Biochemist: The target is an HTH ArsR-type domain-containing protein from Nitrososphaerota: MEELSETVSAQDLLLKLIEREPGIRYRELLRSTGFANGVLTYHLSALERASVIRVDRQQARITRYYPVNVPESESQVLGYIRHEPIREIVSFVLSQDMCTFAEIVEHTGKAPSTISAHLKRLKDAGILSVRYGEYQLYSLANKELIADVLSKYRQTFADKVVDNYVEMLDEL

The starting antibody Fv, numbered sequentially along each chain, is: VH: EVQLVESGGGLVQPGGSLRLSCAASGFTISDYEMHWVRQAPGKGLEWVAYIDEDDGSTSYADSVKGRFTISADTSKNTAYLQMNSLRAEDTAVYYCARDFGSDITPGGMAYWGQGTLVTVSS VL: DIQMTQSPSSLSASVGDRVTITCRASQSVYSFLAWYQQKPGKAPKLLIYSASTLQSGVPSRFSGSGSGTDFTLTISSLQPEDFATYYCQQNRNYKYTFGQGTKVEIK

Here is the predicted structure of the unmutated complex.
Amino acid sequence: MEELSETVSAQDLLLKLIEREPGIRYRELLRSTGFANGVLTYHLSALERASVIRVDRQQARITRYYPVNVPESESQVLGYIRHEPIREIVSFVLSQDMCTFAEIVEHTGKAPSTISAHLKRLKDAGILSVRYGEYQLYSLANKELIADVLSKYRQTFADKVVDNYVEMLDEL
Amino acid sequence: EVQLVESGGGLVQPGGSLRLSCAASGFTISDYEMHWVRQAPGKGLEWVAYIDEDDGSTSYADSVKGRFTISADTSKNTAYLQMNSLRAEDTAVYYCARDFGSDITPGGMAYWGQGTLVTVSS
Amino acid sequence: DIQMTQSPSSLSASVGDRVTITCRASQSVYSFLAWYQQKPGKAPKLLIYSASTLQSGVPSRFSGSGSGTDFTLTISSLQPEDFATYYCQQNRNYKYTFGQGTKVEIK
Repeated sequence: MEELSETVSAQDLLLKLIEREPGIRYRELLRSTGFANGVLTYHLSALERASVIRVDRQQARITRYYPVNVPESESQVLGYIRHEPIREIVSFVLSQDMCTFAEIVEHTGKAPSTISAHLKRLKDAGILSVRYGEYQLYSLANKELIADVLSKYRQTFADKVVDNYVEMLDEL
Repeated sequence: EVQLVESGGGLVQPGGSLRLSCAASGFTISDYEMHWVRQAPGKGLEWVAYIDEDDGSTSYADSVKGRFTISADTSKNTAYLQMNSLRAEDTAVYYCARDFGSDITPGGMAYWGQGTLVTVSS
Repeated sequence: DIQMTQSPSSLSASVGDRVTITCRASQSVYSFLAWYQQKPGKAPKLLIYSASTLQSGVPSRFSGSGSGTDFTLTISSLQPEDFATYYCQQNRNYKYTFGQGTKVEIK
């Protein structure tokens, strides 16, 4: 009874944390709960086997957790736009329809080498499309998905870029 | 071998700006949490800022929030601390530090640079 | 904000003594606490992480204990190279707060 009650309570807590922050890292679950690693992995494995959560293990040292009611298309995008500098780029490209590299560098104020690395990640992930011509032009592969994710998960992005995008949407 | 080398310290007037650099070798900075920690002369350690390049998360001590910006350039394997609106209280040795890079052992700053001195004085 | 308070602020001890330094958090940090040693003119050195786990290369005379809000660093038999300042640091939340330090001096 007591052990079963603790197991249900622990899994309910973990599910609430994962629902509050889709894509939450293992380390955040450790920090939020104080569970030992063996206890945490046991409960997360149980939630995964029950198909209540989805686990992203694509990065070698980082594991992220999503509620199953977050579509894989959204969770993939969340994996990139949680990174504030990447989210700033994506928000700018969304607002401009198509952008050059120089325009993105100017808007963000970041080093060109940093922007180049971020654009490569986004292109390889299928979030950005590139058209070749006189200049390389960047656009979002799926504008509607990006707009939905930025709006739907706004509360998990406590920064100015998301606030500016929300204001823009209100004006449209 | 893991090494962290800070540079960019010096003398600056109040209200001025400086950019500190932390050149990393022996590891890729995007795989780890990077920190700046400072120590005023004769005082204890004060954590200043944190960055995790993998998800872009940053955090700042209240004493520097809004004035300092931590960033990284992965192509140069270098972390930065942009310090604006400097005050006399910002006078300190600034250390760059790196964590373990493991989600199962989130913790301690295992590797440190030797520090760079910033003096904010009229 | 999680405040970290060390006791004592300083102590004097002799080689061979057992030394105990305490650290208190203003709210639970579970086991997310680290201990550092710093000698004058040097960068800090990590001794203990996760409250009780000894960092590689640190002598076994160092040990850490505690969880929640109360933590202890123990040096079982003080050596000449252990005269330094010791800091605790919480890393539960992304504010990485240090204690004010404890200076261990030769008697």

All structures and binding outcomes here are computational estimates, not measurements.

What happens to binding with heavy Asp54Tyr/Asp55Thr/Ser57Asp?

Structural biologist: Heavy Asp54 contacts target Gln59, Ile62 and Arg64, heavy Asp55 pairs with target Arg25 and Arg27, and heavy Ser57 grazes Arg27. Binding probably improves, making this mutant the incumbent. The tyrosine packs against target Ile62 and Arg121, the threonine and new aspartate meet target His83, and heavy Glu53 gains a salt bridge to Arg121. Broader packing may outweigh the lost charge pairs, though no single mutation can be credited.

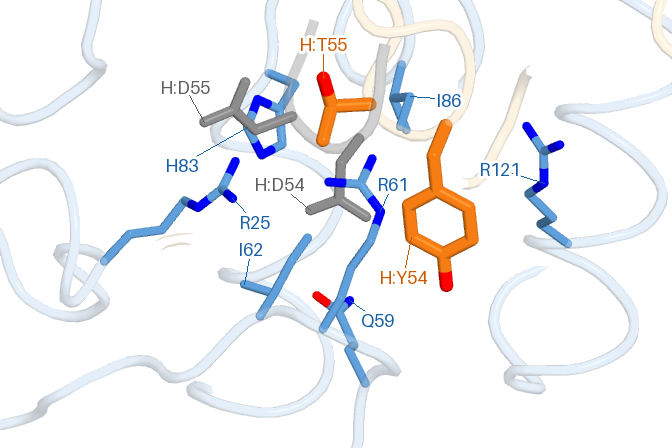
Heavy Asp54Tyr/Asp55Thr near target Ile62, His83 and Arg121, with old side chains gray, new ones orange and target residues blue. Each close-up shows one of several predicted models, with close polar atoms joined by dashes; only those that persist from model to model count as bonds in the text.

Biochemist: Verdict on heavy Asp31Ser/Asp103Glu?

Structural biologist: Heavy Asp31 brushes target Arg61; heavy Asp103 pairs with target Arg25 and contacts Tyr26, Arg27 and the Thr63 backbone. Predicted neutral, so the incumbent stays. The serine remains peripheral, while the glutamate trades some contacts but keeps the Arg25 bridge, which may be what matters.

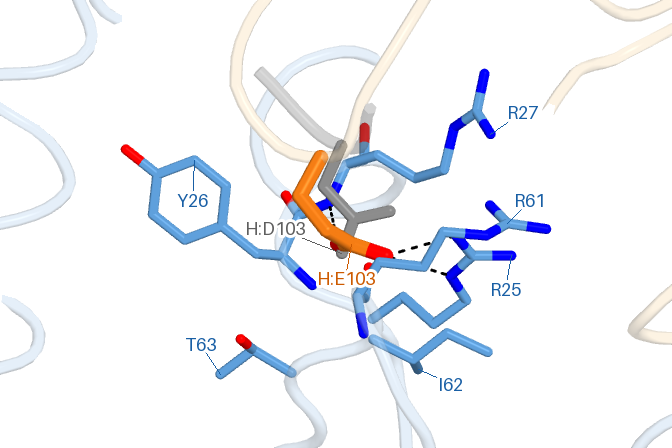
Heavy Asp103Glu beside target Arg25, Arg27 and Thr63.

Biochemist: Is heavy Ser30Ile/Asp31Phe/Gly56Pro deleterious?

Structural biologist: Heavy Ser30's backbone hydrogen-bonds to target Arg61, which heavy Asp31 brushes; heavy Gly56 skims target Pro85 and His118. Yes, it is predicted to bind worse. The proline packs against target Pro85, Ile86 and His118, but the isoleucine lacks a stable contact, and heavy Glu53 and Tyr54 lose target Arg121. Those losses may outweigh the added packing.

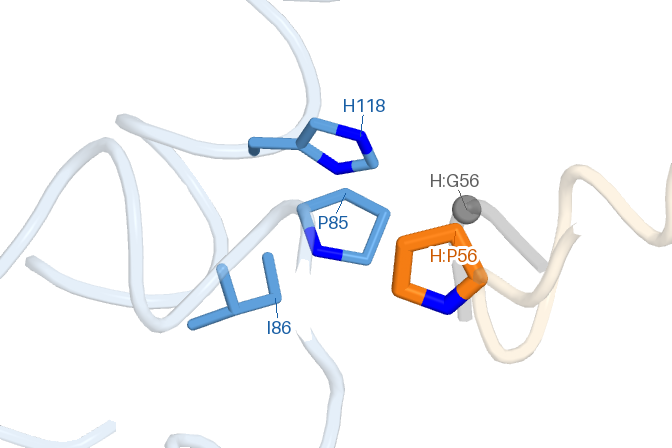
Heavy Gly56Pro near target Pro85, Ile86 and His118.

Biochemist: What happens with heavy Asp52Pro/Asp103Gly plus light Tyr94Ser?

Structural biologist: The aspartates pair with target Arg61 and Arg25 respectively, and the tyrosine hydrogen-bonds to target Arg27, Glu28 and Arg31. Binding probably deteriorates sharply. No reliable complex emerges, plausibly because several partners for this basic surface vanish together.

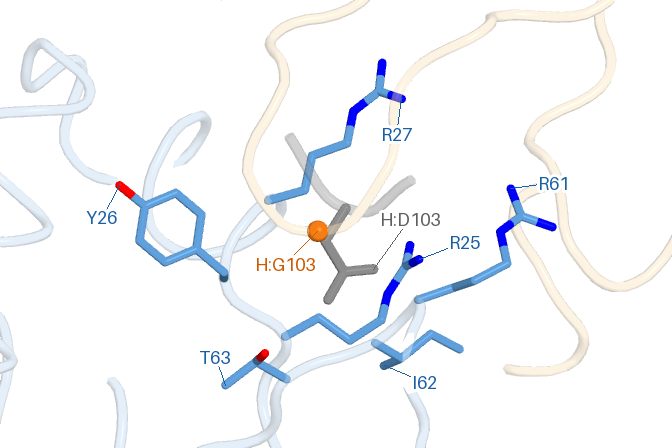
Heavy Asp103Gly with target Arg25, Tyr26 and Arg27.

Biochemist: Your verdict on heavy Tyr54Thr/Asp103Tyr?

Structural biologist: Heavy Tyr54 rests on target Ile62 and Arg121, and heavy Asp103 bridges to target Arg25. Strongly detrimental in the prediction, with a placement too uncertain to read contacts from. Losing aromatic packing and a negative charge at once could explain it.

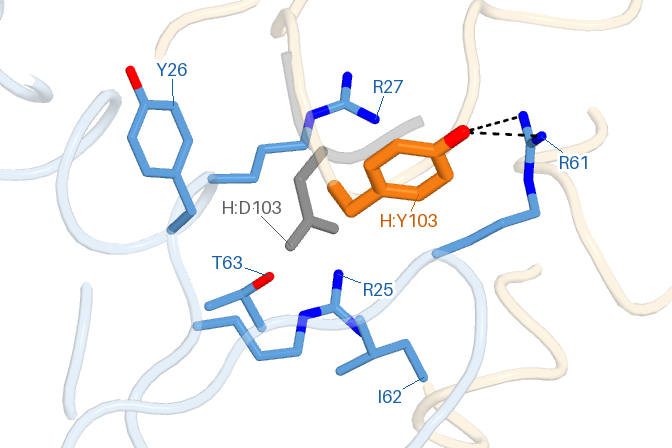
Heavy Asp103Tyr among target Arg25, Arg27 and Arg61.

Biochemist: Does heavy Gly56Ser with light Arg92Phe harm binding?

Structural biologist: The glycine skims target Pro85 and His118; the arginine hydrogen-bonds with target Arg31. Yes, predicted binding falls steeply. The serine bonds to His118, and the phenylalanine packs against target Leu30 and Arg31 without the old hydrogen bonds. The antibody shifts, and heavy Tyr54 leaves target Ile62, suggesting that the local gains disturb the wider fit.

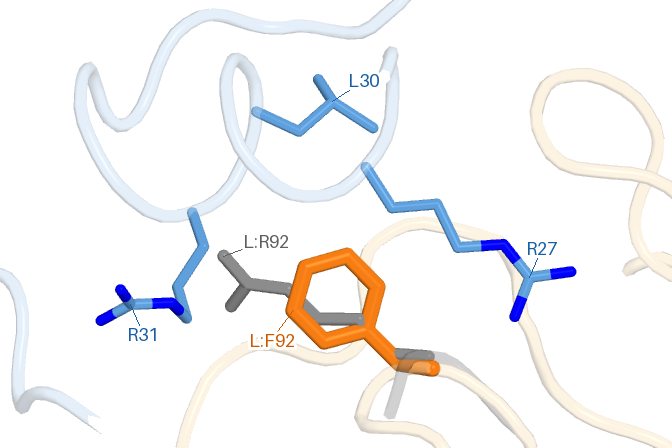
Light Arg92Phe near target Leu30 and Arg31, with the old binder overlaid on the new pose.

Biochemist: How does binding respond to heavy Glu33Tyr/Asp57Lys?

Structural biologist: Heavy Glu33 pairs with target Arg27, and heavy Asp57 hydrogen-bonds to target His83. It probably weakens greatly, and the model finds no dependable arrangement. Removing two acids and adding a lysine likely suits this arginine-rich face poorly.

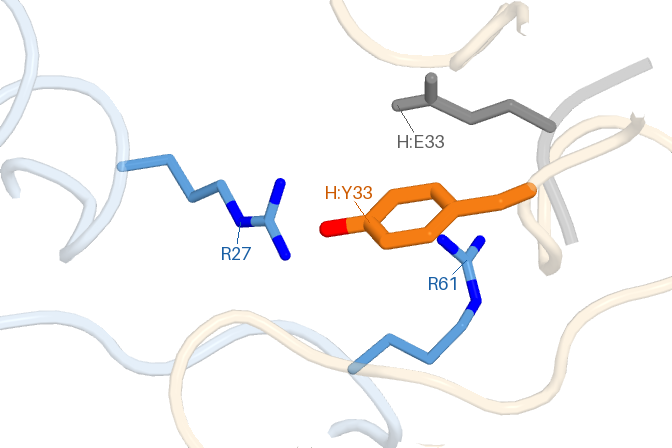
Heavy Glu33Tyr with target Arg27 and Arg61.

Biochemist: Verdict on heavy Gly56Leu plus light Tyr30Leu/Arg92Trp?

Structural biologist: The glycine lies by target Pro85 and His118, the tyrosine covers target Thr33 and Gly34, and the arginine bonds to target Arg31. Predicted to be highly detrimental. In a shifted complex, heavy Leu56 meets target Ile86 and Arg121, light Leu30 meets target Ala36, and light Trp92 lies against target Leu30 and Arg31. Packing on target His83 disappears, so the added bulk may displace the antibody.

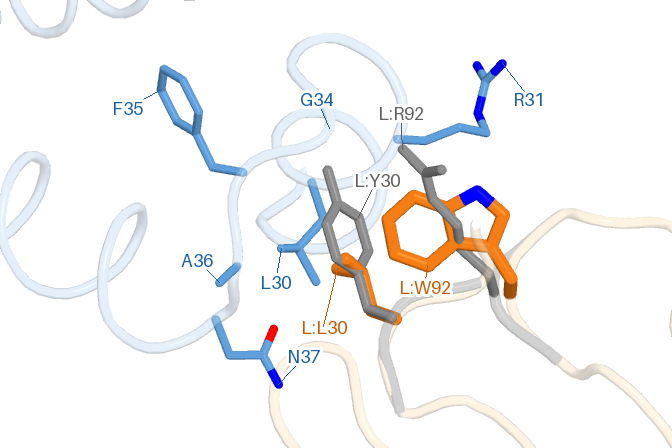
Light Tyr30Leu/Arg92Trp near target Leu30, Arg31 and Ala36, with the old binder superposed on the new pose.

Biochemist: Is light Phe32Ile/Asn91Tyr deleterious?

Structural biologist: The phenylalanine packs against target Leu30 and Arg31, while the asparagine scarcely reaches Arg31. No, it is predicted to be advantageous and becomes the incumbent. The isoleucine retains Arg31, which gains hydrogen bonds from light Tyr96 and the light Tyr91 backbone. Heavy Asp103 adds a salt bridge to target Arg27. The pair may help neighbouring loops settle around both arginines.

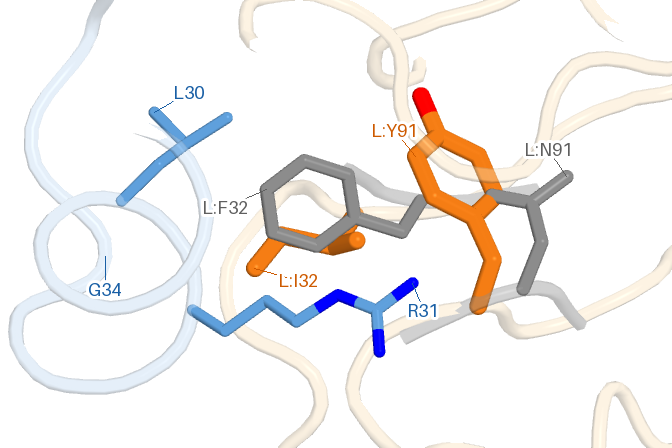
Light Phe32Ile/Asn91Tyr beside target Leu30, Arg31 and Gly34.

Biochemist: What happens with heavy Thr55Asp/Pro106Ala plus light Arg92Tyr?

Structural biologist: The threonine touches target His83, the proline sits against target Arg27, Leu30 and Arg31, and the arginine bonds to the Arg31 backbone. Binding probably deteriorates severely, leaving no trustworthy contacts to inspect. An extra acid apparently cannot offset the likely loss of packing, loop rigidity and hydrogen bonding.

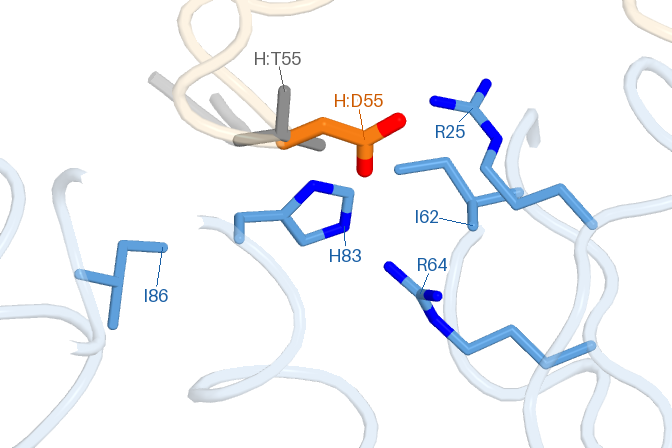
Heavy Thr55Asp near target Arg25 and His83, with the mutant laid onto the earlier design's pose.

Biochemist: And the verdict on light Tyr30Asp/Tyr91Leu?

Structural biologist: Light Tyr30 covers target Thr33 and Gly34, and light Tyr91's backbone bonds to target Arg31. Very detrimental, by the prediction. The aspartate moves to target Ala36 and Asn37, the leucine finds no lasting partner, and light Ile32 loses its packing. A looser hold around Arg31 seems the likely cost.

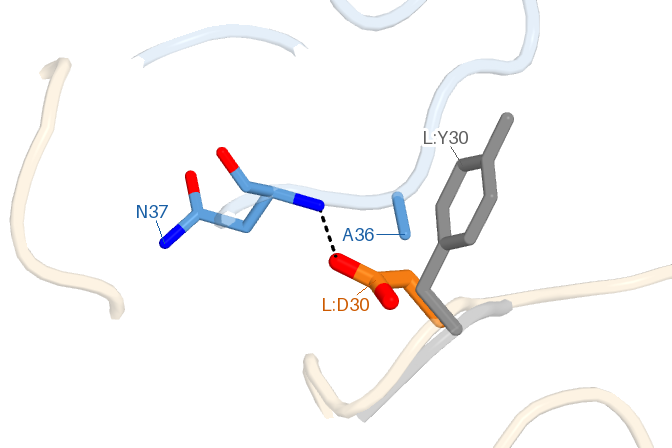
Light Tyr30Asp by target Ala36 and Asn37, with the old binder overlaid on the new pose.

Biochemist: Does light Ile32Val/Tyr91Glu hurt?

Structural biologist: Both old residues engage target Arg31, through packing and a backbone hydrogen bond respectively. Yes, expected binding is far worse. The glutamate forms a salt bridge with Arg31, but the valine hardly reaches it, light Arg92 loses its bond to that backbone, and heavy Asp103 loses its bridge to target Arg27. Fit seems to matter more here than another charge pair.

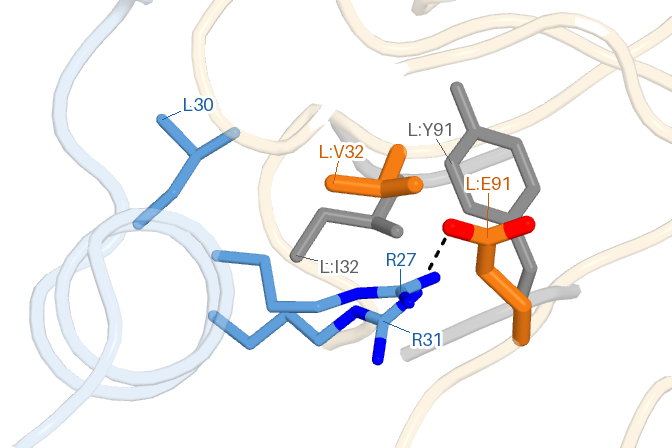
Light Ile32Val/Tyr91Glu with target Arg27, Leu30 and Arg31.

Biochemist: What does heavy Asp103Tyr with light Tyr30Asp do?

Structural biologist: Heavy Asp103 bridges target Arg25 and Arg27, while light Tyr30 rests on target Thr33 and Gly34. Binding probably drops sharply, with no credible complex. Both mutations also appear in earlier losing mutants, suggesting that the original charge and ring are useful, although neither is tested alone.

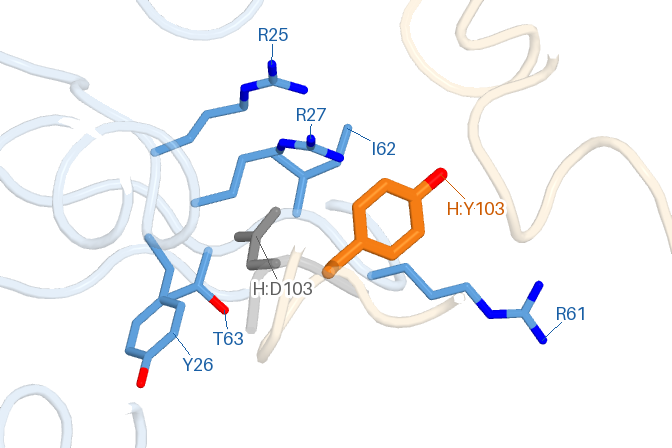
Heavy Asp103Tyr near target Arg25, Tyr26 and Arg27.

Biochemist: Verdict on light Gln27Asn/Ile32Leu?

Structural biologist: The glutamine has no consistent target contact; the isoleucine packs against target Arg31. Predicted beneficial, so this becomes the incumbent. The asparagine also stays clear and the leucine keeps the same partner, so the contacts do not explain the gain.

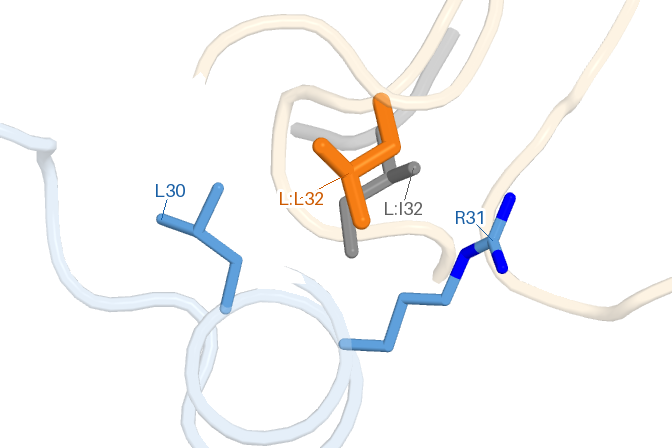
Light Ile32Leu beside target Leu30 and Arg31.

Biochemist: Is heavy Gly56Phe/Asp103Glu deleterious?

Structural biologist: The glycine grazes target Pro85 and His118; the aspartate pairs with target Arg25 and Arg27. Yes, severely so in the prediction. The glutamate keeps both bridges and the phenylalanine packs on Pro85 and His118, but heavy Glu53 loses its bridge to target Arg121, and hydrogen bonds to target Arg61 and Arg31 break. Since an earlier mutant tolerates this glutamate, suspicion falls on replacing the glycine.

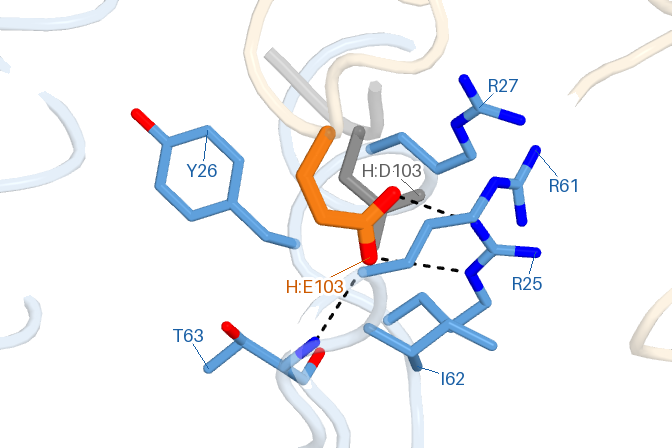
Heavy Asp103Glu among target Arg25, Arg27 and Ile62.

Biochemist: Which design is best overall?

Structural biologist: The one carrying heavy Asp54Tyr/Asp55Thr/Ser57Asp and light Gln27Asn/Phe32Leu/Asn91Tyr, predicted to bind far better than the start: VH: EVQLVESGGGLVQPGGSLRLSCAASGFTISDYEMHWVRQAPGKGLEWVAYIDEYTGDTSYADSVKGRFTISADTSKNTAYLQMNSLRAEDTAVYYCARDFGSDITPGGMAYWGQGTLVTVSS VL: DIQMTQSPSSLSASVGDRVTITCRASNSVYSLLAWYQQKPGKAPKLLIYSASTLQSGVPSRFSGSGSGTDFTLTISSLQPEDFATYYCQQYRNYKYTFGQGTKVEIK

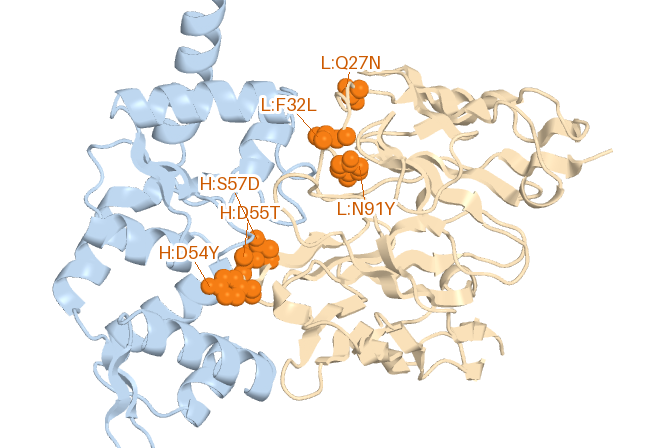
The whole final complex, target pale blue and binder pale orange, with side chains that differ from the start as orange spheres.

Biochemist: What does this target want from a binder?

Structural biologist: The predictions favor well-placed acids facing its arginines: heavy Glu33 at target Arg27, heavy Asp52 at Arg25 and Arg61, heavy Glu53 at Arg121, and heavy Asp103 at Arg25 and Arg27. They also favor heavy Tyr54 packing against target Ile62, and small polar heavy Thr55 and Asp57 at target His83. Around target Arg31, they prefer packing from heavy Pro106 and light Leu32, plus hydrogen bonds from light Tyr91, Arg92, Tyr94 and Tyr96, with light Tyr30 covering target Thr33 and Gly34.

They disfavor replacing heavy Gly56 or light Tyr30, removing the acid at heavy 103, and putting aromatics at light 92, although these lessons all come from combined mutations. An added contact seems to help only when the surrounding fit survives.